The starting design was an antibody Fv against thioredoxin from Geodia cydonium, seated on the target through its heavy-chain CDRs. All structures and effects on binding described here were computed, not measured.

Target sequence: MVNFLKTKADFDQALKDAGDKLVVIDFTASWCGPCQRIAPKYVEMAKEFPDVIFYKVDVDENDETAEAEKIQAMPTFKFYKSGKALSDYVQGANEAGLREKIKKNK

Starting design: VH: QVQLQESGAGLVKPSETLSLTCGVAGGTINIRLWSWIRQPPGKGLEWIGEIIGPETTNYNPSLKSRVTISVDTSKSQFSLKLSSVTAADTAVYYCARARVTRGGSKVIQYWGQGTLVTVSS VL: DIQMTQSPSILSASVGDRVTITCRASQSIIYGVAWYQQKPGKAPTLVIYDNNKLQSGVPSRFSGTESGTEFTLTISSLQPDDFATYYCQQSDPTSYTFGQGTKLEIK

Residues are numbered sequentially along each chain, not by an antibody scheme. Heavy-chain I31 lay against target V59, I71, A73 and M74, while heavy-chain L33, I52 and V100 gathered around target W31. Heavy-chain R32, R97, R99, R102 and Y110 faced an acidic patch formed by target D60, E61, D63 and E67.

## Heavy-chain R32->Y + L33->I

Versus the starting design, the R32->Y + L33->I mutant was predicted to be the stronger binder, and both CDR-H1 mutations were carried forward. Heavy-chain R32 had formed salt bridges with target D60, D63 and E67. The tyrosine instead packed against target V59, D63 and E67 and hydrogen-bonded to E67, while heavy-chain I33 kept the contact with target W31. An aromatic ring may have covered this partly nonpolar surface better than arginine, though neither mutation was tested alone.

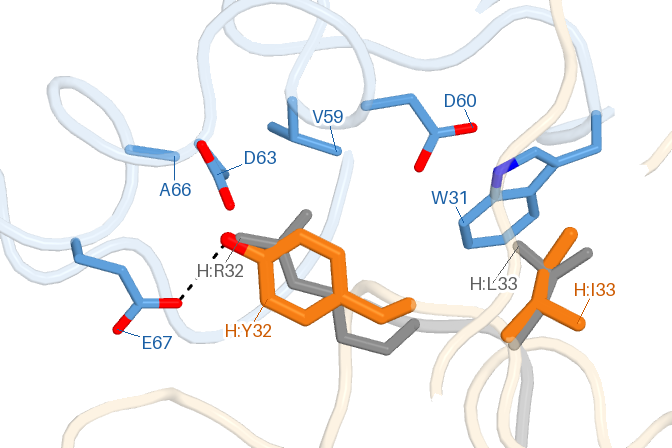
Heavy-chain R32->Y + L33->I, with old side chains in gray, new ones in orange, and target residues including W31, V59, D63 and E67 in blue. The close-ups each come from a single predicted structure, whose polar contacts are dashed; a bond that most other predictions lack is treated as absent in the text.

## Heavy-chain T28->R + G53->I

T28->R + G53->I was expected to make a much looser binder than the best design so far. In CDR-H1, the arginine lay against target E67 and K70 without the threonine's side-chain hydrogen bond to E67. In CDR-H2, the isoleucine only grazed target W31, as the glycine had. A positive charge beside a lysine, or bulk where the loop needed glycine, could have been responsible.

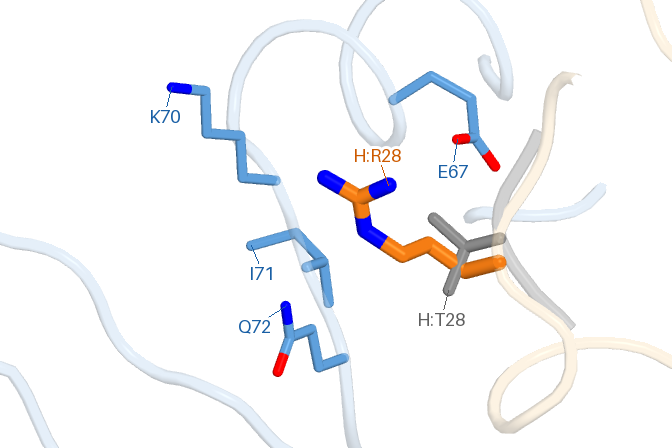
Heavy-chain T28->R beside target E67, K70, I71 and Q72.

## Heavy-chain T28->Y + I33->L

Introducing T28->Y + I33->L decreased the predicted affinity. The tyrosine traded the threonine's hydrogen bonds to target E67 for packing along target K70, I71 and Q72, and heavy-chain Y32 stopped packing against E67. The restored leucine still met target W31. The large ring may have displaced CDR-H1, but its effect could not be separated from the leucine's.

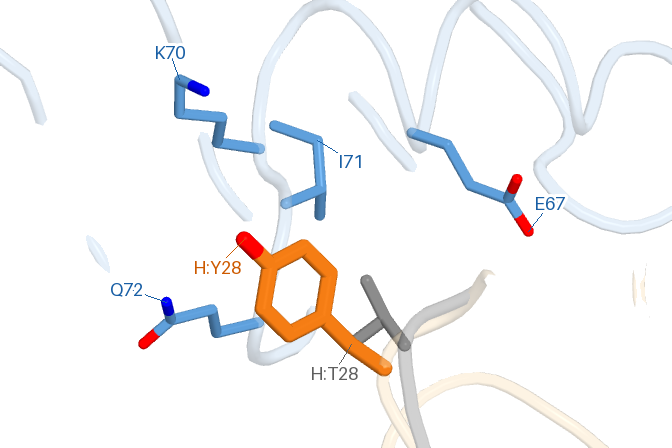
Heavy-chain T28->Y beside target E67, K70, I71 and Q72.

## Heavy-chain I108->L

In the I108->L mutant, modelled binding was about as strong as in the best design so far, which stayed unchanged. Neither side chain at this CDR-H3 position made lasting contact with the target, so swapping one isomer for the other probably mattered little to the interface.

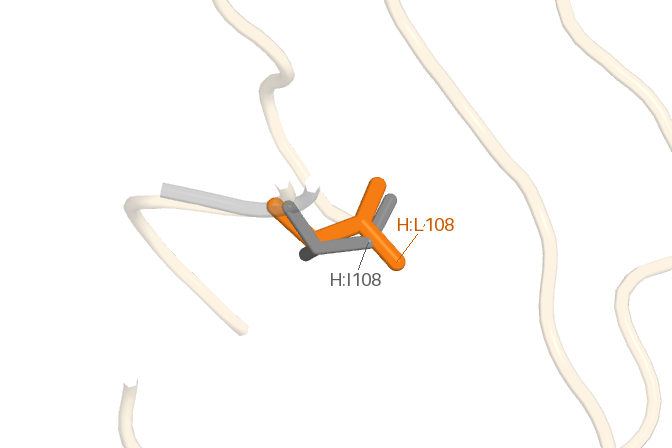
Heavy-chain I108->L, with no target residue near enough to draw.

## Heavy-chain T28->S + N30->I + Y32->R

Binding of the T28->S + N30->I + Y32->R mutant was computed to be weaker than that of the best design so far. The serine kept only a backbone hydrogen bond to target E67, and the isoleucine, like the asparagine, merely brushed target Q72. The arginine formed a salt bridge with target E67 and a hydrogen bond to the V59 backbone, but lacked the tyrosine's packing. This again suggested a preference for the ring without isolating it.

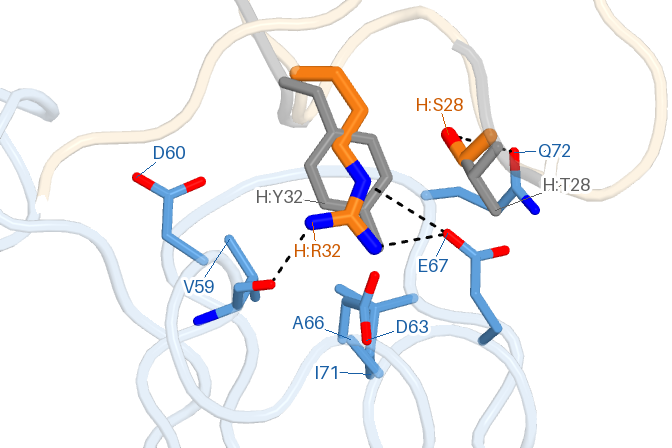
Heavy-chain Y32->R + T28->S near target V59, D63, E67 and Q72.

## Heavy-chain G27->D + R97->K + Y110->M

After G27->D + R97->K + Y110->M, the predicted affinity was much lower. In CDR-H3, the lysine preserved the salt bridge to target D63 but not the arginine's packing, and the methionine lost the tyrosine's hydrogen bond to D63. In CDR-H1, the aspartate hydrogen-bonded to target Q72, while heavy-chain T28 let go of target E67 and Q72. A weaker hold on D63 and a negative charge near the acidic patch were both plausible costs.

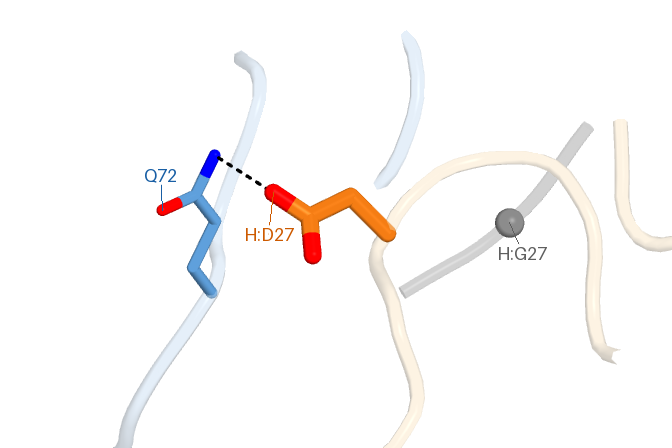
Heavy-chain G27->D beside target Q72, with the old binder laid onto the new pose.

## Heavy-chain P54->G

Versus the best design so far, the P54->G mutant was predicted to bind more strongly, and the mutation was kept. Neither residue at this CDR-H2 position had a stable target contact, so the contacts did not explain the gain. Glycine allows backbone angles that proline forbids, which may have let the loop relax.

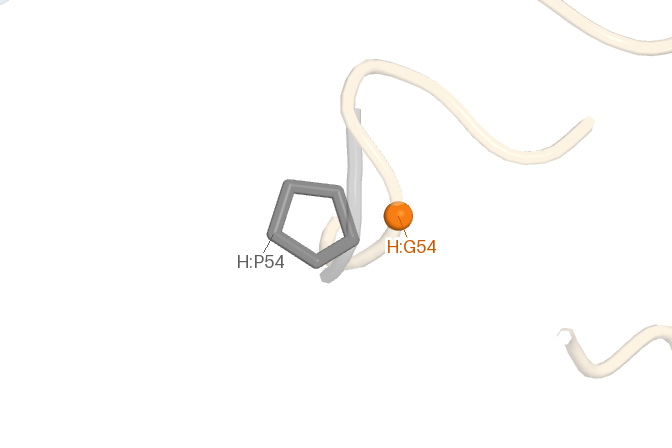
Heavy-chain P54->G, with no target residue near enough to draw.

## Heavy-chain A98->V + R102->S + Y110->T

A98->V + R102->S + Y110->T was expected to loosen binding greatly. The serine gave up the arginine's salt bridge to target E61, the threonine lost the tyrosine's hydrogen bond to target D63, and the valine stayed at the fringe of target D60. Heavy-chain R97 and R99 gained salt bridges to target D60 and E61, respectively, and a like-charge pairing with target K6 disappeared. These changes apparently could not make up for shortening two polar CDR-H3 side chains.

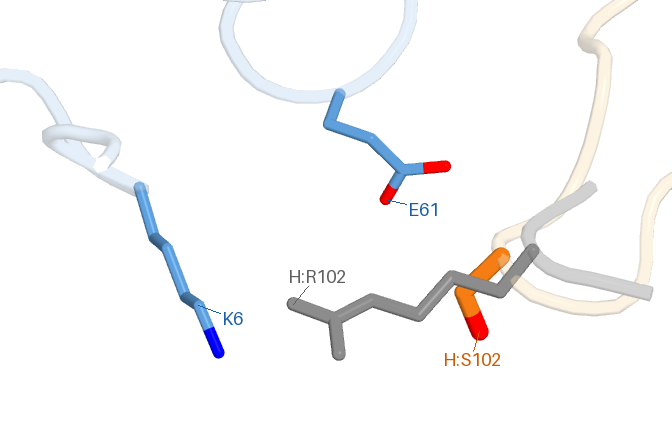
Heavy-chain R102->S near target K6 and E61.

## Heavy-chain I33->W + A98->Y

Introducing I33->W + A98->Y sharply decreased the computed affinity. The tryptophan still packed against target W31, and the tyrosine reached target D60 as faintly as the alanine had. However, heavy-chain I52 lost its contact with W31, and heavy-chain Y32 moved its hydrogen bond from target E67 to the V59 backbone. Despite new polar contacts elsewhere, the added bulk probably disturbed the fit of the loops.

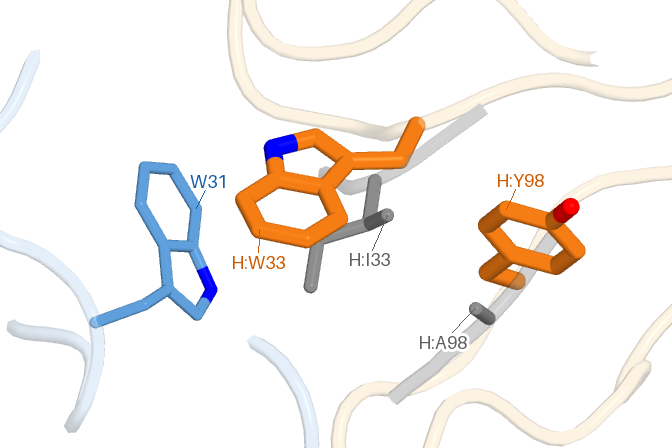
Heavy-chain I33->W + A98->Y with target W31.

## Heavy-chain I31->M

In the I31->M mutant, modelled binding was weaker than in the best design so far. The methionine touched the same target residues, V59, I71, Q72, A73 and M74, but heavy-chain T28 lost its hydrogen bonds to target E67. The stiffer, branched isoleucine probably fitted this largely hydrophobic patch better than a flexible chain did.

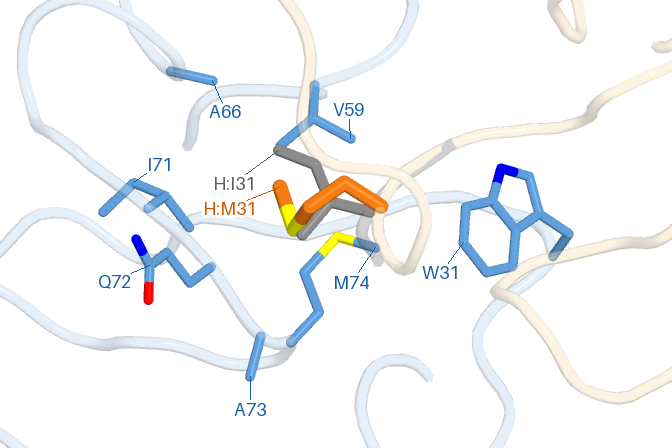
Heavy-chain I31->M among target V59, I71, Q72, A73 and M74.

## Heavy-chain R99->W + V100->K

Binding of the R99->W + V100->K mutant was predicted to be far weaker than that of the best design so far. The tryptophan extended the arginine's packing from target D60 to E61, but offered these acids no positive charge. The lysine lay against target S30 and W31, its backbone hydrogen-bonding to S30 where the valine's had bonded to D60. CDR-H1 also lost packing against target Q72 and A73, suggesting a disturbance beyond CDR-H3.

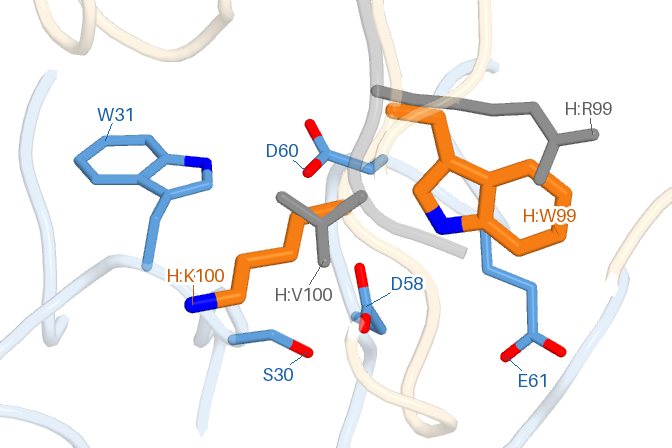
Heavy-chain R99->W + V100->K near target S30, W31, D60 and E61.

## Heavy-chain I33->V + W34->F + I108->L

After I33->V + W34->F + I108->L, the predicted affinity was higher, and all three mutations were carried forward. The valine maintained the packing against target W31, while the other two positions still had no lasting target contact. Heavy-chain V100 gained packing against target D60, and heavy-chain R102 went from a salt bridge with target E61 to packing against it. Since I108->L alone had been neutral, the smaller CDR-H1 side chains may have helped the loops settle.

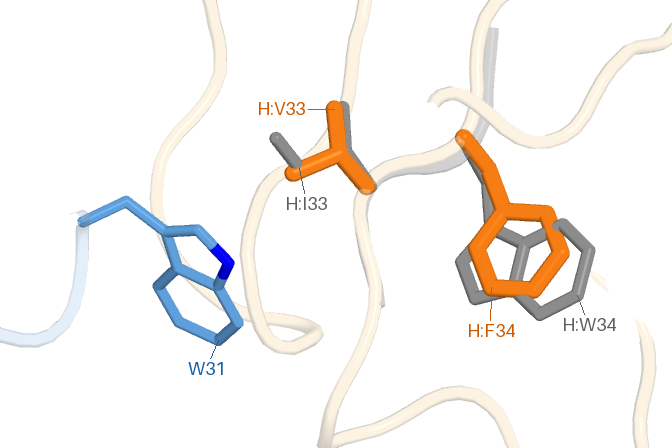
Heavy-chain I33->V + W34->F with target W31.

## Heavy-chain T28->S

Versus the best design so far, the T28->S mutant was predicted to be about an equally good binder, and it was not adopted. The serine lost both hydrogen bonds to target E67 and rested against target Q72 instead. Those bonds therefore seemed dispensable, at least with a small residue here.

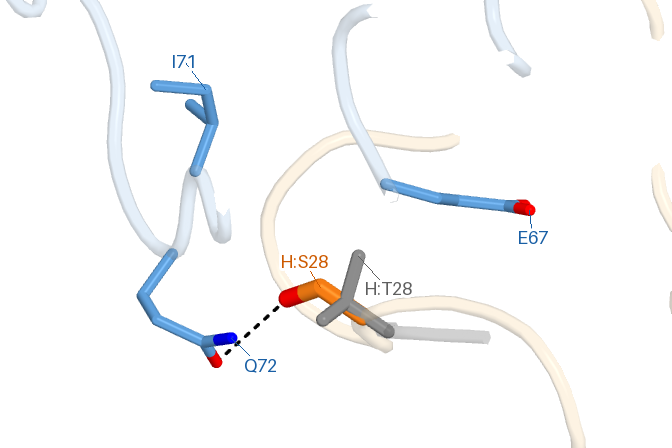
Heavy-chain T28->S beside target E67, I71 and Q72.

## Heavy-chain G27->Y + R97->N

G27->Y + R97->N was expected to make a far looser binder. The mutant could not be placed reliably on the target, so its contacts were unknown. Heavy-chain R97 had formed a salt bridge with target D63, which a neutral asparagine could not reproduce. The glycine had only skimmed target E67, and there may have been no room for a tyrosine.

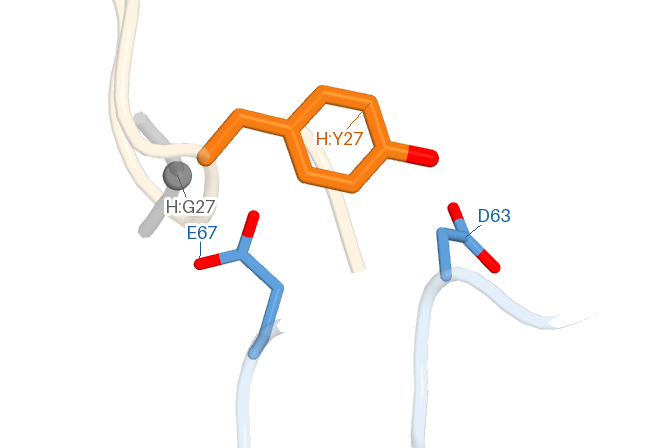
Heavy-chain G27->Y near target D63 and E67, with the mutant laid onto the earlier design's pose.

## Heavy-chain V100->L + T101->N

Introducing V100->L + T101->N greatly decreased the modelled affinity. The leucine still met target W31, but a backbone hydrogen bond replaced the valine's packing against target D60. The asparagine brushed target S30 rather than E61, and heavy-chain R102 regained its salt bridge to E61 in place of packing. These modest shifts did not explain so large a loss.

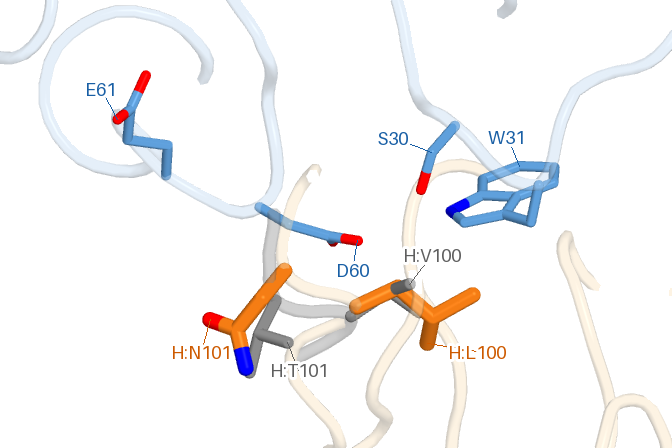
Heavy-chain V100->L + T101->N near target S30, W31, D60 and E61.

## Heavy-chain G53->Y

In the G53->Y mutant, computed binding was much weaker than in the best design so far. The tyrosine packed against target W31, which the glycine had hardly reached. Heavy-chain T28 and Y32 lost their hydrogen bonds to target E67, although heavy-chain R97 gained a salt bridge to it. Together with the earlier mutant containing G53->I, this suggested that bulk here distorted CDR-H2 or shifted the binder.

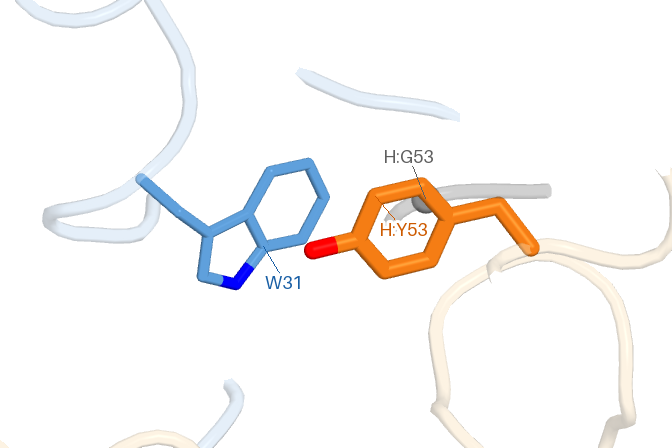
Heavy-chain G53->Y beside target W31.

## Heavy-chain I31->V + R99->S

Binding of the I31->V + R99->S mutant was predicted to be far weaker than that of the best design so far. The shorter valine no longer reached target A73, and the serine lost the arginine's packing against target D60 and its salt bridge to E61. Heavy-chain T28 and Y32 also lost their hydrogen bonds to target E67. Poorer hydrophobic filling and poorer charge pairing may both have contributed.

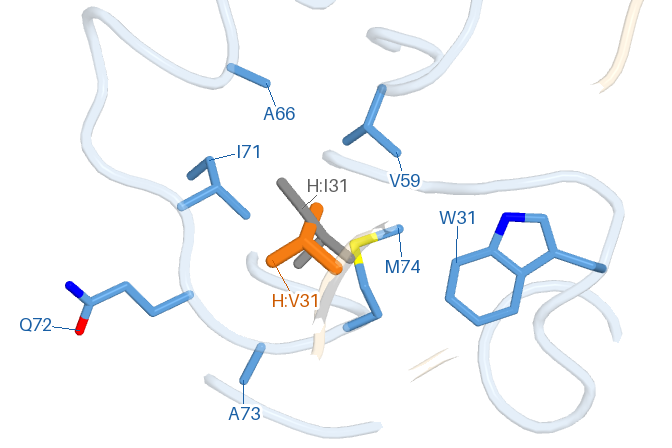
Heavy-chain I31->V among target V59, I71, Q72, A73 and M74.

## The resulting design and the target's preferences

The best design overall carried heavy-chain R32->Y + L33->V + W34->F + P54->G + I108->L, with no light-chain mutations. It was predicted to bind far more strongly than the starting design, and its interface was modelled with confidence.

Final design: VH: QVQLQESGAGLVKPSETLSLTCGVAGGTINIYVFSWIRQPPGKGLEWIGEIIGGETTNYNPSLKSRVTISVDTSKSQFSLKLSSVTAADTAVYYCARARVTRGGSKVLQYWGQGTLVTVSS VL: DIQMTQSPSILSASVGDRVTITCRASQSIIYGVAWYQQKPGKAPTLVIYDNNKLQSGVPSRFSGTESGTEFTLTISSLQPDDFATYYCQQSDPTSYTFGQGTKLEIK

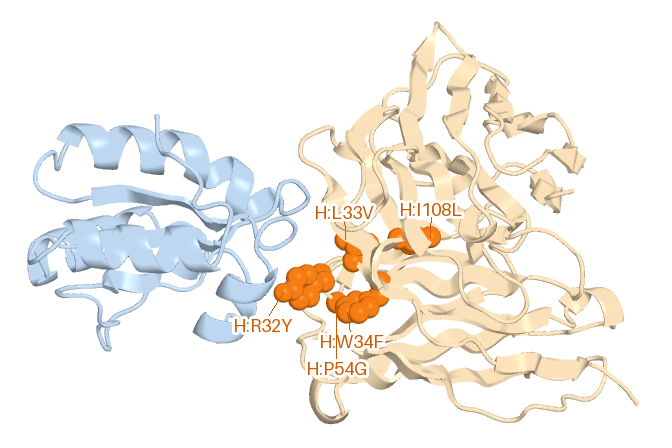
The whole final complex, with the target in pale blue, the binder in pale orange and the side chains that differ from the start as orange spheres.

The predictions favored compact, branched hydrophobic residues on the target's nonpolar surfaces. That meant isoleucine at heavy-chain 31 against target V59 and I71 through M74, and heavy-chain V33, I52 and V100 around target W31. Across the acidic patch they favored long basic side chains and tyrosines, with heavy-chain R97 and Y110 on target D63, heavy-chain R99 on target D60 and E61, and heavy-chain R102 on target E61. At heavy-chain 32, designs with a tyrosine that both packed and hydrogen-bonded fared better than those with another arginine. Most of these preferences came from combined mutations, so individual contributions remained uncertain.

At the edges, the predictions favored threonine or serine at heavy-chain 28 and glycine at heavy-chain 53 and 54. They argued against bulky residues at heavy-chain 27, 28, 33, 53 and 98, longer side chains at heavy-chain 31 and 100, and removal of the CDR-H3 arginines or the tyrosine facing the target's acids.